The target is DNA-directed RNA polymerase subunit alpha, or possibly one domain of it. The site is a mostly helical surface with adjoining loops, where aromatic and aliphatic side chains lie among charged ones. The binder is a nanobody with three variable loops, CDR1 to CDR3, and each chain is numbered sequentially, without an antibody scheme.

Target sequence: MMFAEVEMKLAQYAQWAGNPLRPLNFPGRSIYARAIPDTIDEDALPALSDEEARAVGNALLALKQHQPQSHRAIEARFFFRMADDEIGRRCGLGTRKRVHEIRQRGYAFLQGRLSV

Starting nanobody: EVQLVESGGGLVQPGGSLRLSCAASGSISSNNAMAWYRQAPGKGRELVAGIGSLGSIIYADSVKGRFTISRDNAKNTLYLQMNSLRPEDTAVYYCAFLQIASDSNPGKYYWGQGTLVTVSS

All structures and effects on binding here come from computation, not experiment. Each trial makes substitutions in the parent, the best design so far, and is compared with it.

## Trial 1: Positions 53, 54 and 108

In CDR2, S53 hydrogen-bonds to target E75 and L54 rests against target K64, P68 and R72, while K108 in CDR3 grazes target A17. What does S53D/L54S/K108G do?

Predicted affinity falls, and the variant has no reliable placement on the target. Aspartate may repel E75, and serine offers less nonpolar surface than leucine, but the substitutions cannot be judged separately.

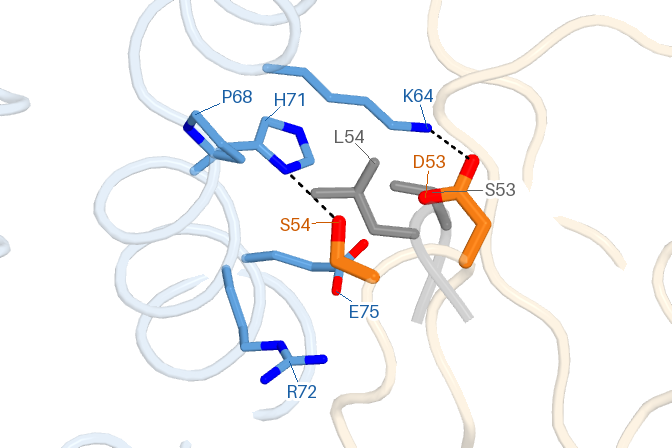
L54S and S53D near target K64, P68, R72 and E75, with old side chains gray, new ones orange and target residues blue. The close-ups each come from a single predicted structure, whose polar contacts are dashed; a bond that most other predictions lack is treated as absent in the text.

## Trial 2: Two CDR3 contacts

D103 hydrogen-bonds to target N58. Y109 lies along target A17, G18 and N19, pairing its backbone with that of A17. How does D103G/Y109R fare?

It brings a large fall in predicted affinity and an uncertain binding mode. Glycine removes a hydrogen-bonding side chain and may loosen the loop, though arginine's share in the result is unknown.

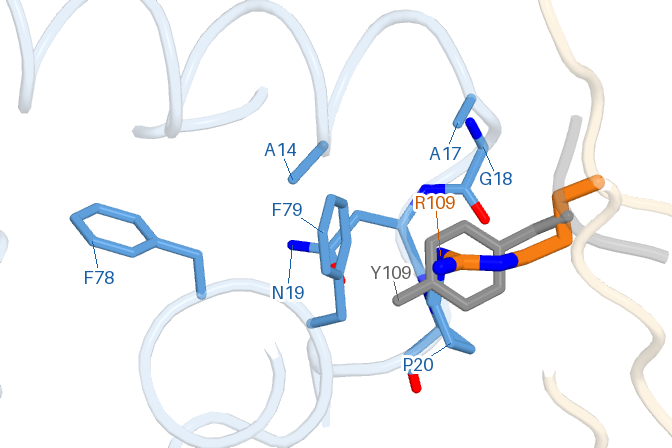
Y109R beside target A17, G18, N19 and P20.

## Trial 3: Larger side chains

L54 meets target K64, P68 and R72, and P106 in CDR3 only brushes target W16. Is there room for L54Y/P106R?

Predicted affinity drops, with no dependable model of the complex. Tyrosine may fit the leucine's space poorly, or CDR3 may miss the rigidity of proline.

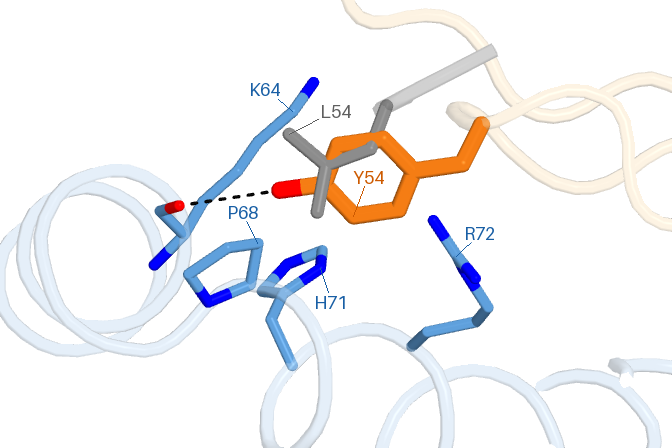
L54Y among target K64, P68, H71 and R72.

## Trial 4: Valines in CDR2

G50 hardly reaches target F80, whereas I58 lies against target F80, M82 and C91. What comes of G50V/I58V?

Predicted affinity holds about level. V50 now contacts F80, and V58 meets M82 and target R90. Framework L47 loses F80, while D103 gains a salt bridge with target R54. These gains and losses may cancel, and the parent stays.

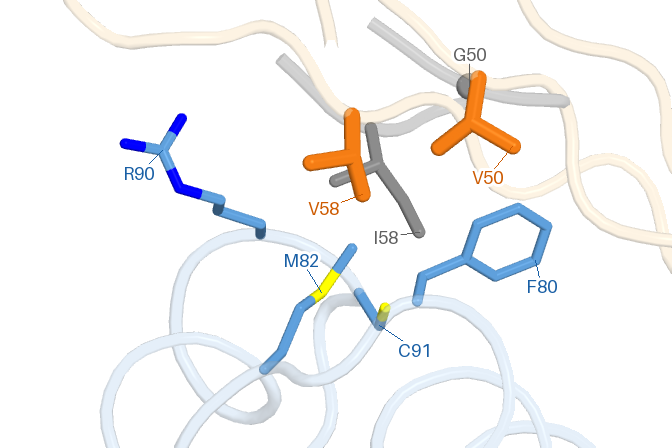
I58V and G50V near target F80, M82, R90 and C91.

## Trial 5: Proline and glycine

N31 in CDR1 touches target L61 and hydrogen-bonds to target K64, a residue that L54 also contacts. What follows from N31P/L54G?

The variant falls in predicted affinity and cannot be placed with confidence. Proline cannot make asparagine's hydrogen bond and glycine has no side chain to bury, so the grip around K64 may suffer twice.

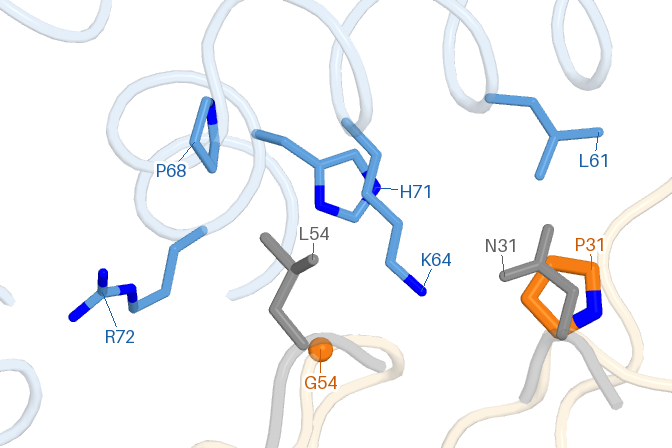
L54G and N31P near target L61, K64, P68 and R72.

## Trial 6: Along CDR3

L98 contacts target F79, I100 sits against target G57 and L61, and K108 skims target A17. Where does L98P/I100L/K108Y lead?

To a steep fall in predicted affinity, without a trustworthy pose. Proline could distort the base of CDR3, and leucine branches differently from isoleucine, but no single cause is isolated.

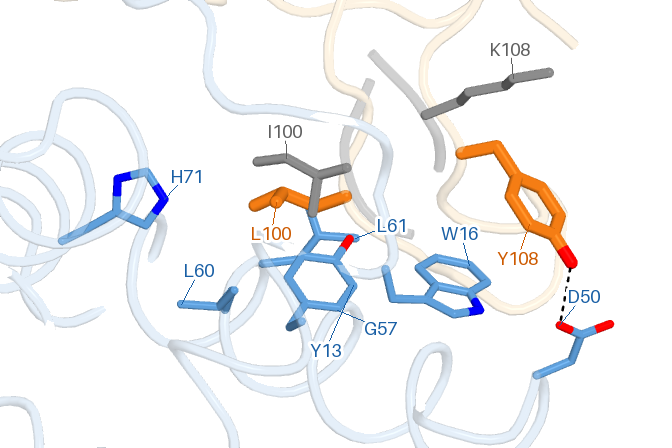
I100L and K108Y with target Y13, W16, G57 and L61.

## Trial 7: Positions 102 and 107

S102 makes only glancing contact with target R54, N58 and L61, as G107 does with target W16. What happens with S102T/G107M?

Predicted affinity declines, and the pose becomes uncertain. Such faint contacts explain little; perhaps the loop needs small residues here to take its shape.

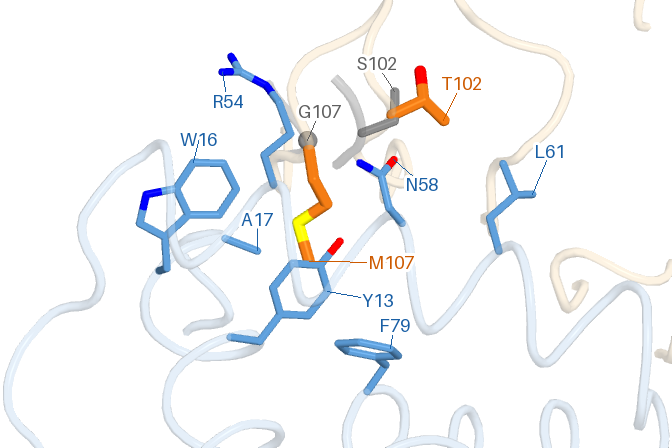
G107M and S102T near target W16, R54, N58 and L61.

## Trial 8: Two tyrosines

The backbone of Y59 in CDR2 hydrogen-bonds to target R90, and Y109 lines target A17 to N19. How much does Y59T/Y109R matter?

Predicted affinity is essentially unchanged, so the parent is kept. T59 retains the bond to R90, and R109 retains the backbone pairing with A17 and contact with G18, though not N19. Backbone bonds can outlast a change of side chain. Since arginine is tolerated here, D103G becomes the likelier cause in trial 2.

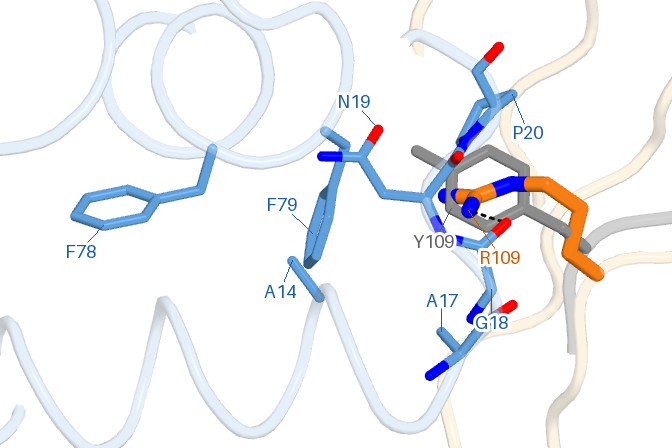
Y109R next to target A17, G18 and N19.

## Trial 9: Positions 98 and 109

L98 touches target F79, and Y109 covers target A17, G18 and N19. What is the effect of L98F/Y109F?

Predicted affinity rises, and this variant becomes the parent. F98 reaches target Y13 and A17 as well as F79. F109 keeps A17, G18 and the backbone pairing, while D103 loses its backbone bond to target N58. The broader nonpolar contact at 98 is a plausible source of the gain, though neither substitution is tested alone.

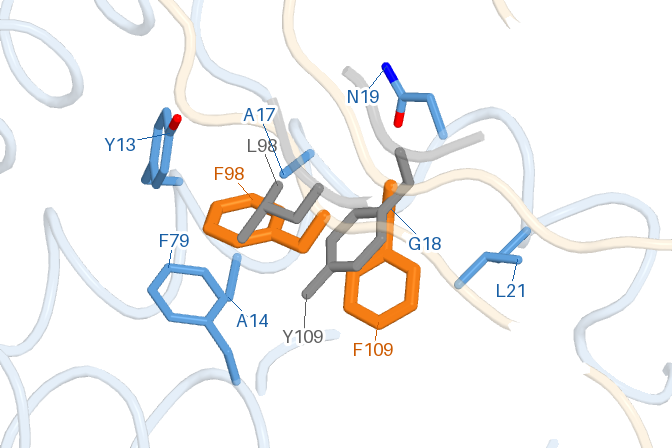
Y109F and L98F with target Y13, A17, G18 and F79.

## Trial 10: Two arginines and a valine

A33 in CDR1 rests on target F80, I100 meets target G57 and L61, and S102 lies loosely by target R54, N58 and L61. How does the interface respond to A33R/I100V/S102R?

Predicted affinity falls sharply, and no convincing pose emerges. R33 may crowd F80, R102 may repel R54, and valine may leave a gap at 100.

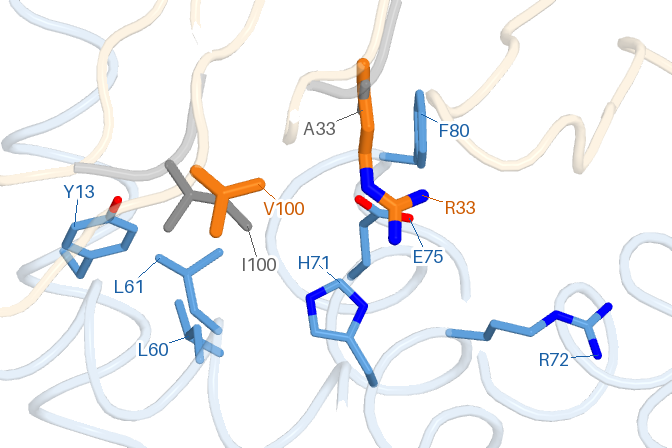
I100V and A33R, laid onto the parent's pose, near target L61, E75 and F80.

## Trial 11: Positions 30 and 103

S30 in CDR1 has no consistent partner, and in this parent D103 only grazes target R54 and N58. Does S30T/D103N make a difference?

Hardly any: predicted affinity stays about the same, and the parent remains. T30 also lacks a stable contact, and N103 just brushes N58. The charge at 103 appears dispensable in this setting.

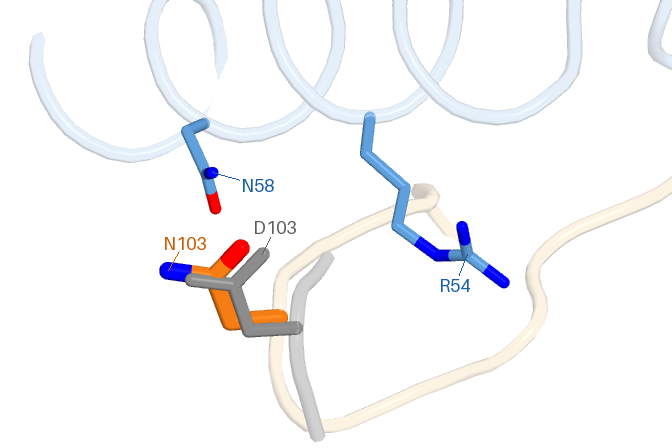
D103N beside target R54 and N58.

## Trial 12: Positions 35 and 53

A35 in CDR1 lightly touches target F80. S53 hydrogen-bonds to target E75 through side chain and backbone, and its backbone also reaches target K64. What does A35F/S53D bring?

A large fall in predicted affinity, with the placement unresolved. Both variants carrying S53D lose ground, consistent with repulsion from E75, although a bulky ring at 35 could also disturb the nanobody's own packing.

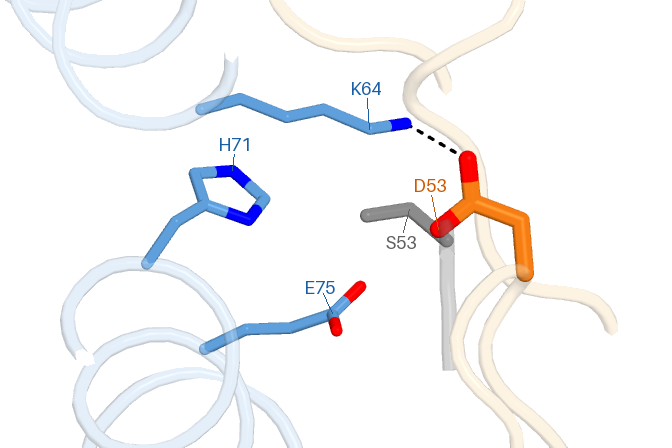
S53D near target K64, H71 and E75.

## Trial 13: Across CDR1 and CDR3

N31 hydrogen-bonds to target K64. A101 nestles against target Y13 and W16, with a backbone bond to Y13, and F109 lies on target A17 and G18. What becomes of N31I/A101F/F109R?

Its predicted affinity falls a long way, and it finds no reliable pose. Because arginine at 109 is tolerated in trial 8, suspicion leans toward crowding at 101 or the loss of a polar partner for K64.

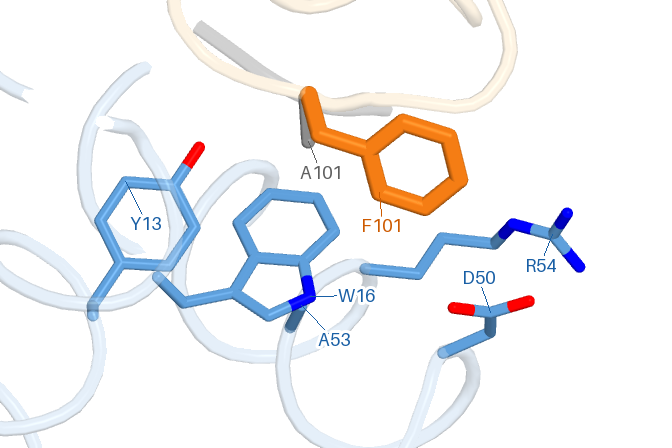
A101F with target Y13, W16, A53 and R54.

## Trial 14: Serine and methionine

A101 presents its methyl group to target Y13 and W16, and F109 contacts target A17 and G18. Which way does A101S/F109M move things?

Predicted affinity falls. S101 keeps the backbone bond and adds hydrogen bonds to Y13 and the backbone of target A53, but no longer packs against the two aromatics. M109 keeps its backbone pairing and lies on G18 and target N19. The new bonds may not repay the cost of taking a hydroxyl out of water, though methionine could contribute too.

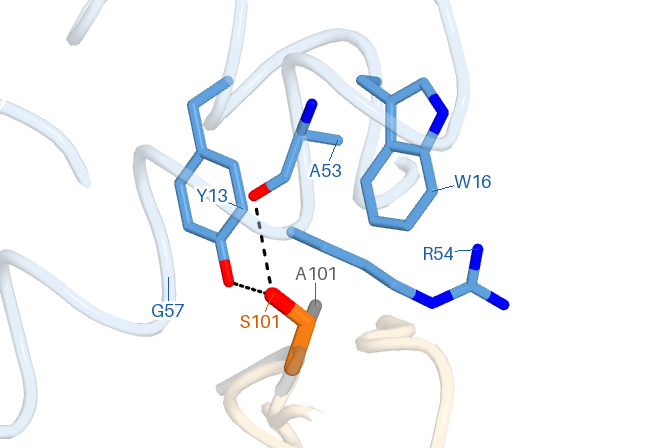
A101S near target Y13, W16 and A53.

## Trial 15: Positions 31 and 52

N31 hydrogen-bonds to target K64, while G52 in CDR2 scarcely touches target E75 and F80. What does N31D/G52F change?

Predicted affinity rises greatly, giving a new parent. D31 forms a salt bridge with K64 and contacts target L61. F52 fits among target R72, E75, A76, F80 and C91. In CDR3, F98 gains F80, I100 gains target F79, and D103 regains its backbone bond to target N58. In exchange, L54 and S56 lose R72, and I58 loses F80. The ring probably fills space that glycine leaves empty, but it shares the credit with the new charge pair.

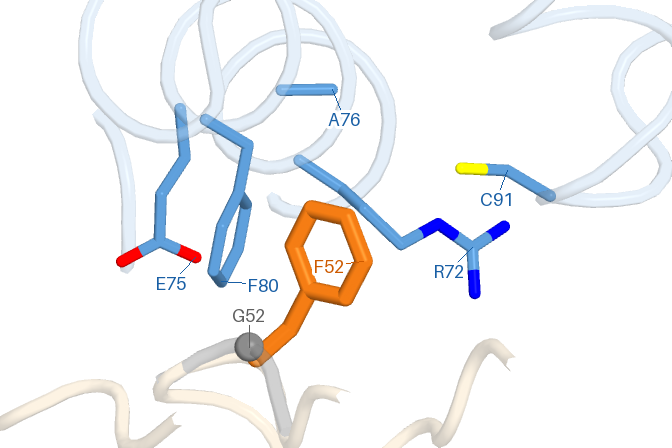
G52F among target R72, E75, A76, F80 and C91.

## Trial 16: Aliphatic side chains in CDR3

S102 is still only loosely near target R54, N58 and L61, and G107 near target W16. How does S102L/G107I compare?

Predicted affinity falls heavily. L102 settles against L61 and I58 recovers target F80, but I107 still only brushes W16, and D103 loses both hydrogen bonds to N58. As in trial 7, enlarging this pair may force the loop into a less suitable shape.

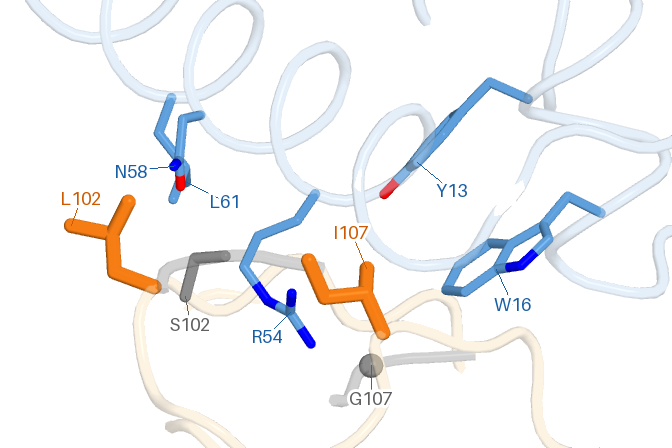
S102L and G107I near target W16, R54, N58 and L61.

## Trial 17: Positions 50, 54 and 99

G50 has no lasting contact, L54 meets target K64 and P68, and Q99 in CDR3 grazes target Y13. What results from G50A/L54I/Q99E?

Predicted affinity rises, and all three substitutions pass into the parent. A50 touches target F80, and I54 adds target R72 to its contacts. S56 again hydrogen-bonds to R72 and lies against it, while I100 loses target F79. E99 remains peripheral. A closer CDR2 fit is the likely explanation, although the individual contributions are unknown.

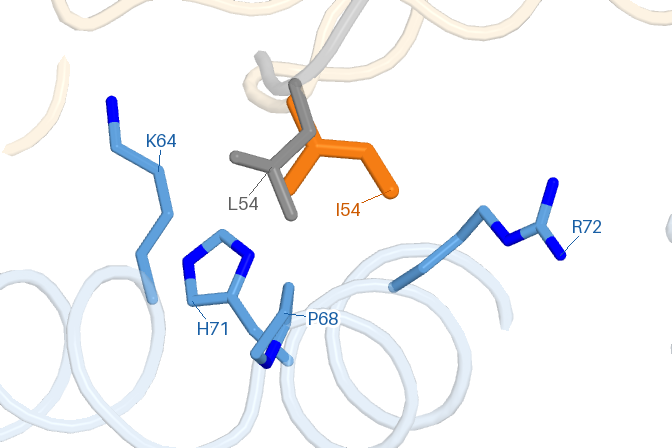
L54I with target K64, P68 and R72.

## Trial 18: A hydroxyl and a carboxylate

F52 is surrounded by target R72, E75, A76, F80 and C91, and I58 lies on target M82, R90 and C91. What does F52Y/I58E do there?

It causes a large fall in predicted affinity and leaves the pose in doubt. The hydroxyl may lack room, and glutamate may suit the surface of M82 and C91 poorly despite nearby R90. Either could be responsible.

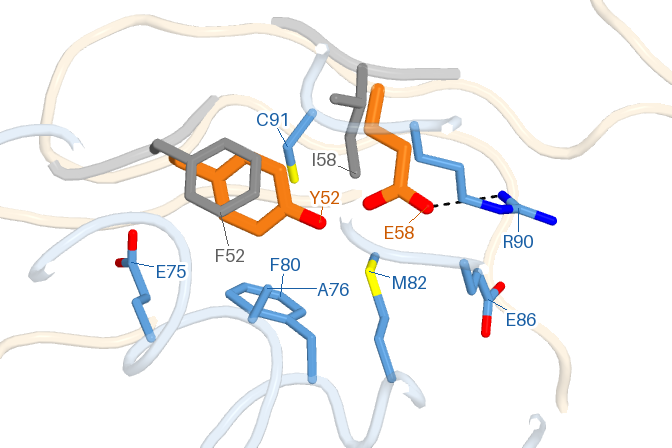
F52Y and I58E near target E75, F80, M82, R90 and C91.

## What the target wants

The best design comes from trial 17 and carries N31D/G50A/G52F/L54I/L98F/Q99E/Y109F. Its modelled interface is confident, and its predicted affinity is far above that of the starting nanobody.

Its sequence: EVQLVESGGGLVQPGGSLRLSCAASGSISSDNAMAWYRQAPGKGRELVAAIFSIGSIIYADSVKGRFTISRDNAKNTLYLQMNSLRPEDTAVYYCAFFEIASDSNPGKFYWGQGTLVTVSS

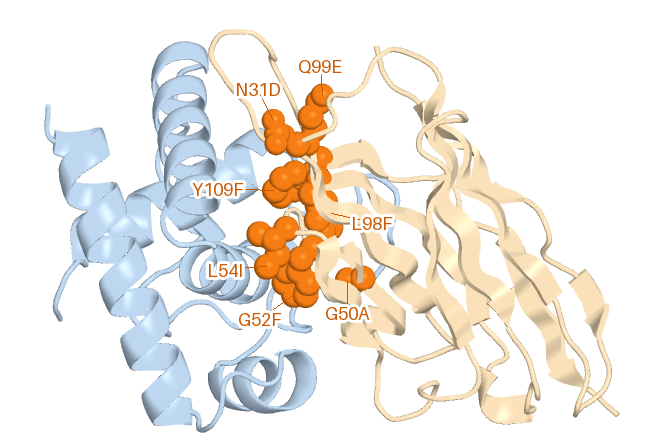
The whole final complex, with the target pale blue, the binder pale orange and side chains that differ from the start as orange spheres.

The predictions favor nonpolar cover for target F79 and F80. Binder F52 and F98 supply rings, A33 and A50 add small contacts with F80, and I58 covers neighboring target M82 and C91. Binder I54 suits the surface of target K64, P68 and R72, and I100 suits target G57 and L61. Alanine is favored at binder 101, against target Y13 and W16. Binder F109 spreads over the target loop from A17 to P20, although its backbone bond to A17 survives with other side chains.

The favored polar contacts pair binder D31 with target K64, S53 with E75, S56 with R72, and D103 with N58. The backbone of binder Y59 holds target R90, and framework D61 pairs with target R89.

The predictions argue against an acid at binder 53, bulk at 33, 35 or 101, larger residues at 102 and 107, proline at 31 or 98, and added polarity at 52, 58 or 101. Because every trial combines substitutions, these cautions are inferences about each position. They also suggest that extra contacts help only when the loops keep their fit to the target.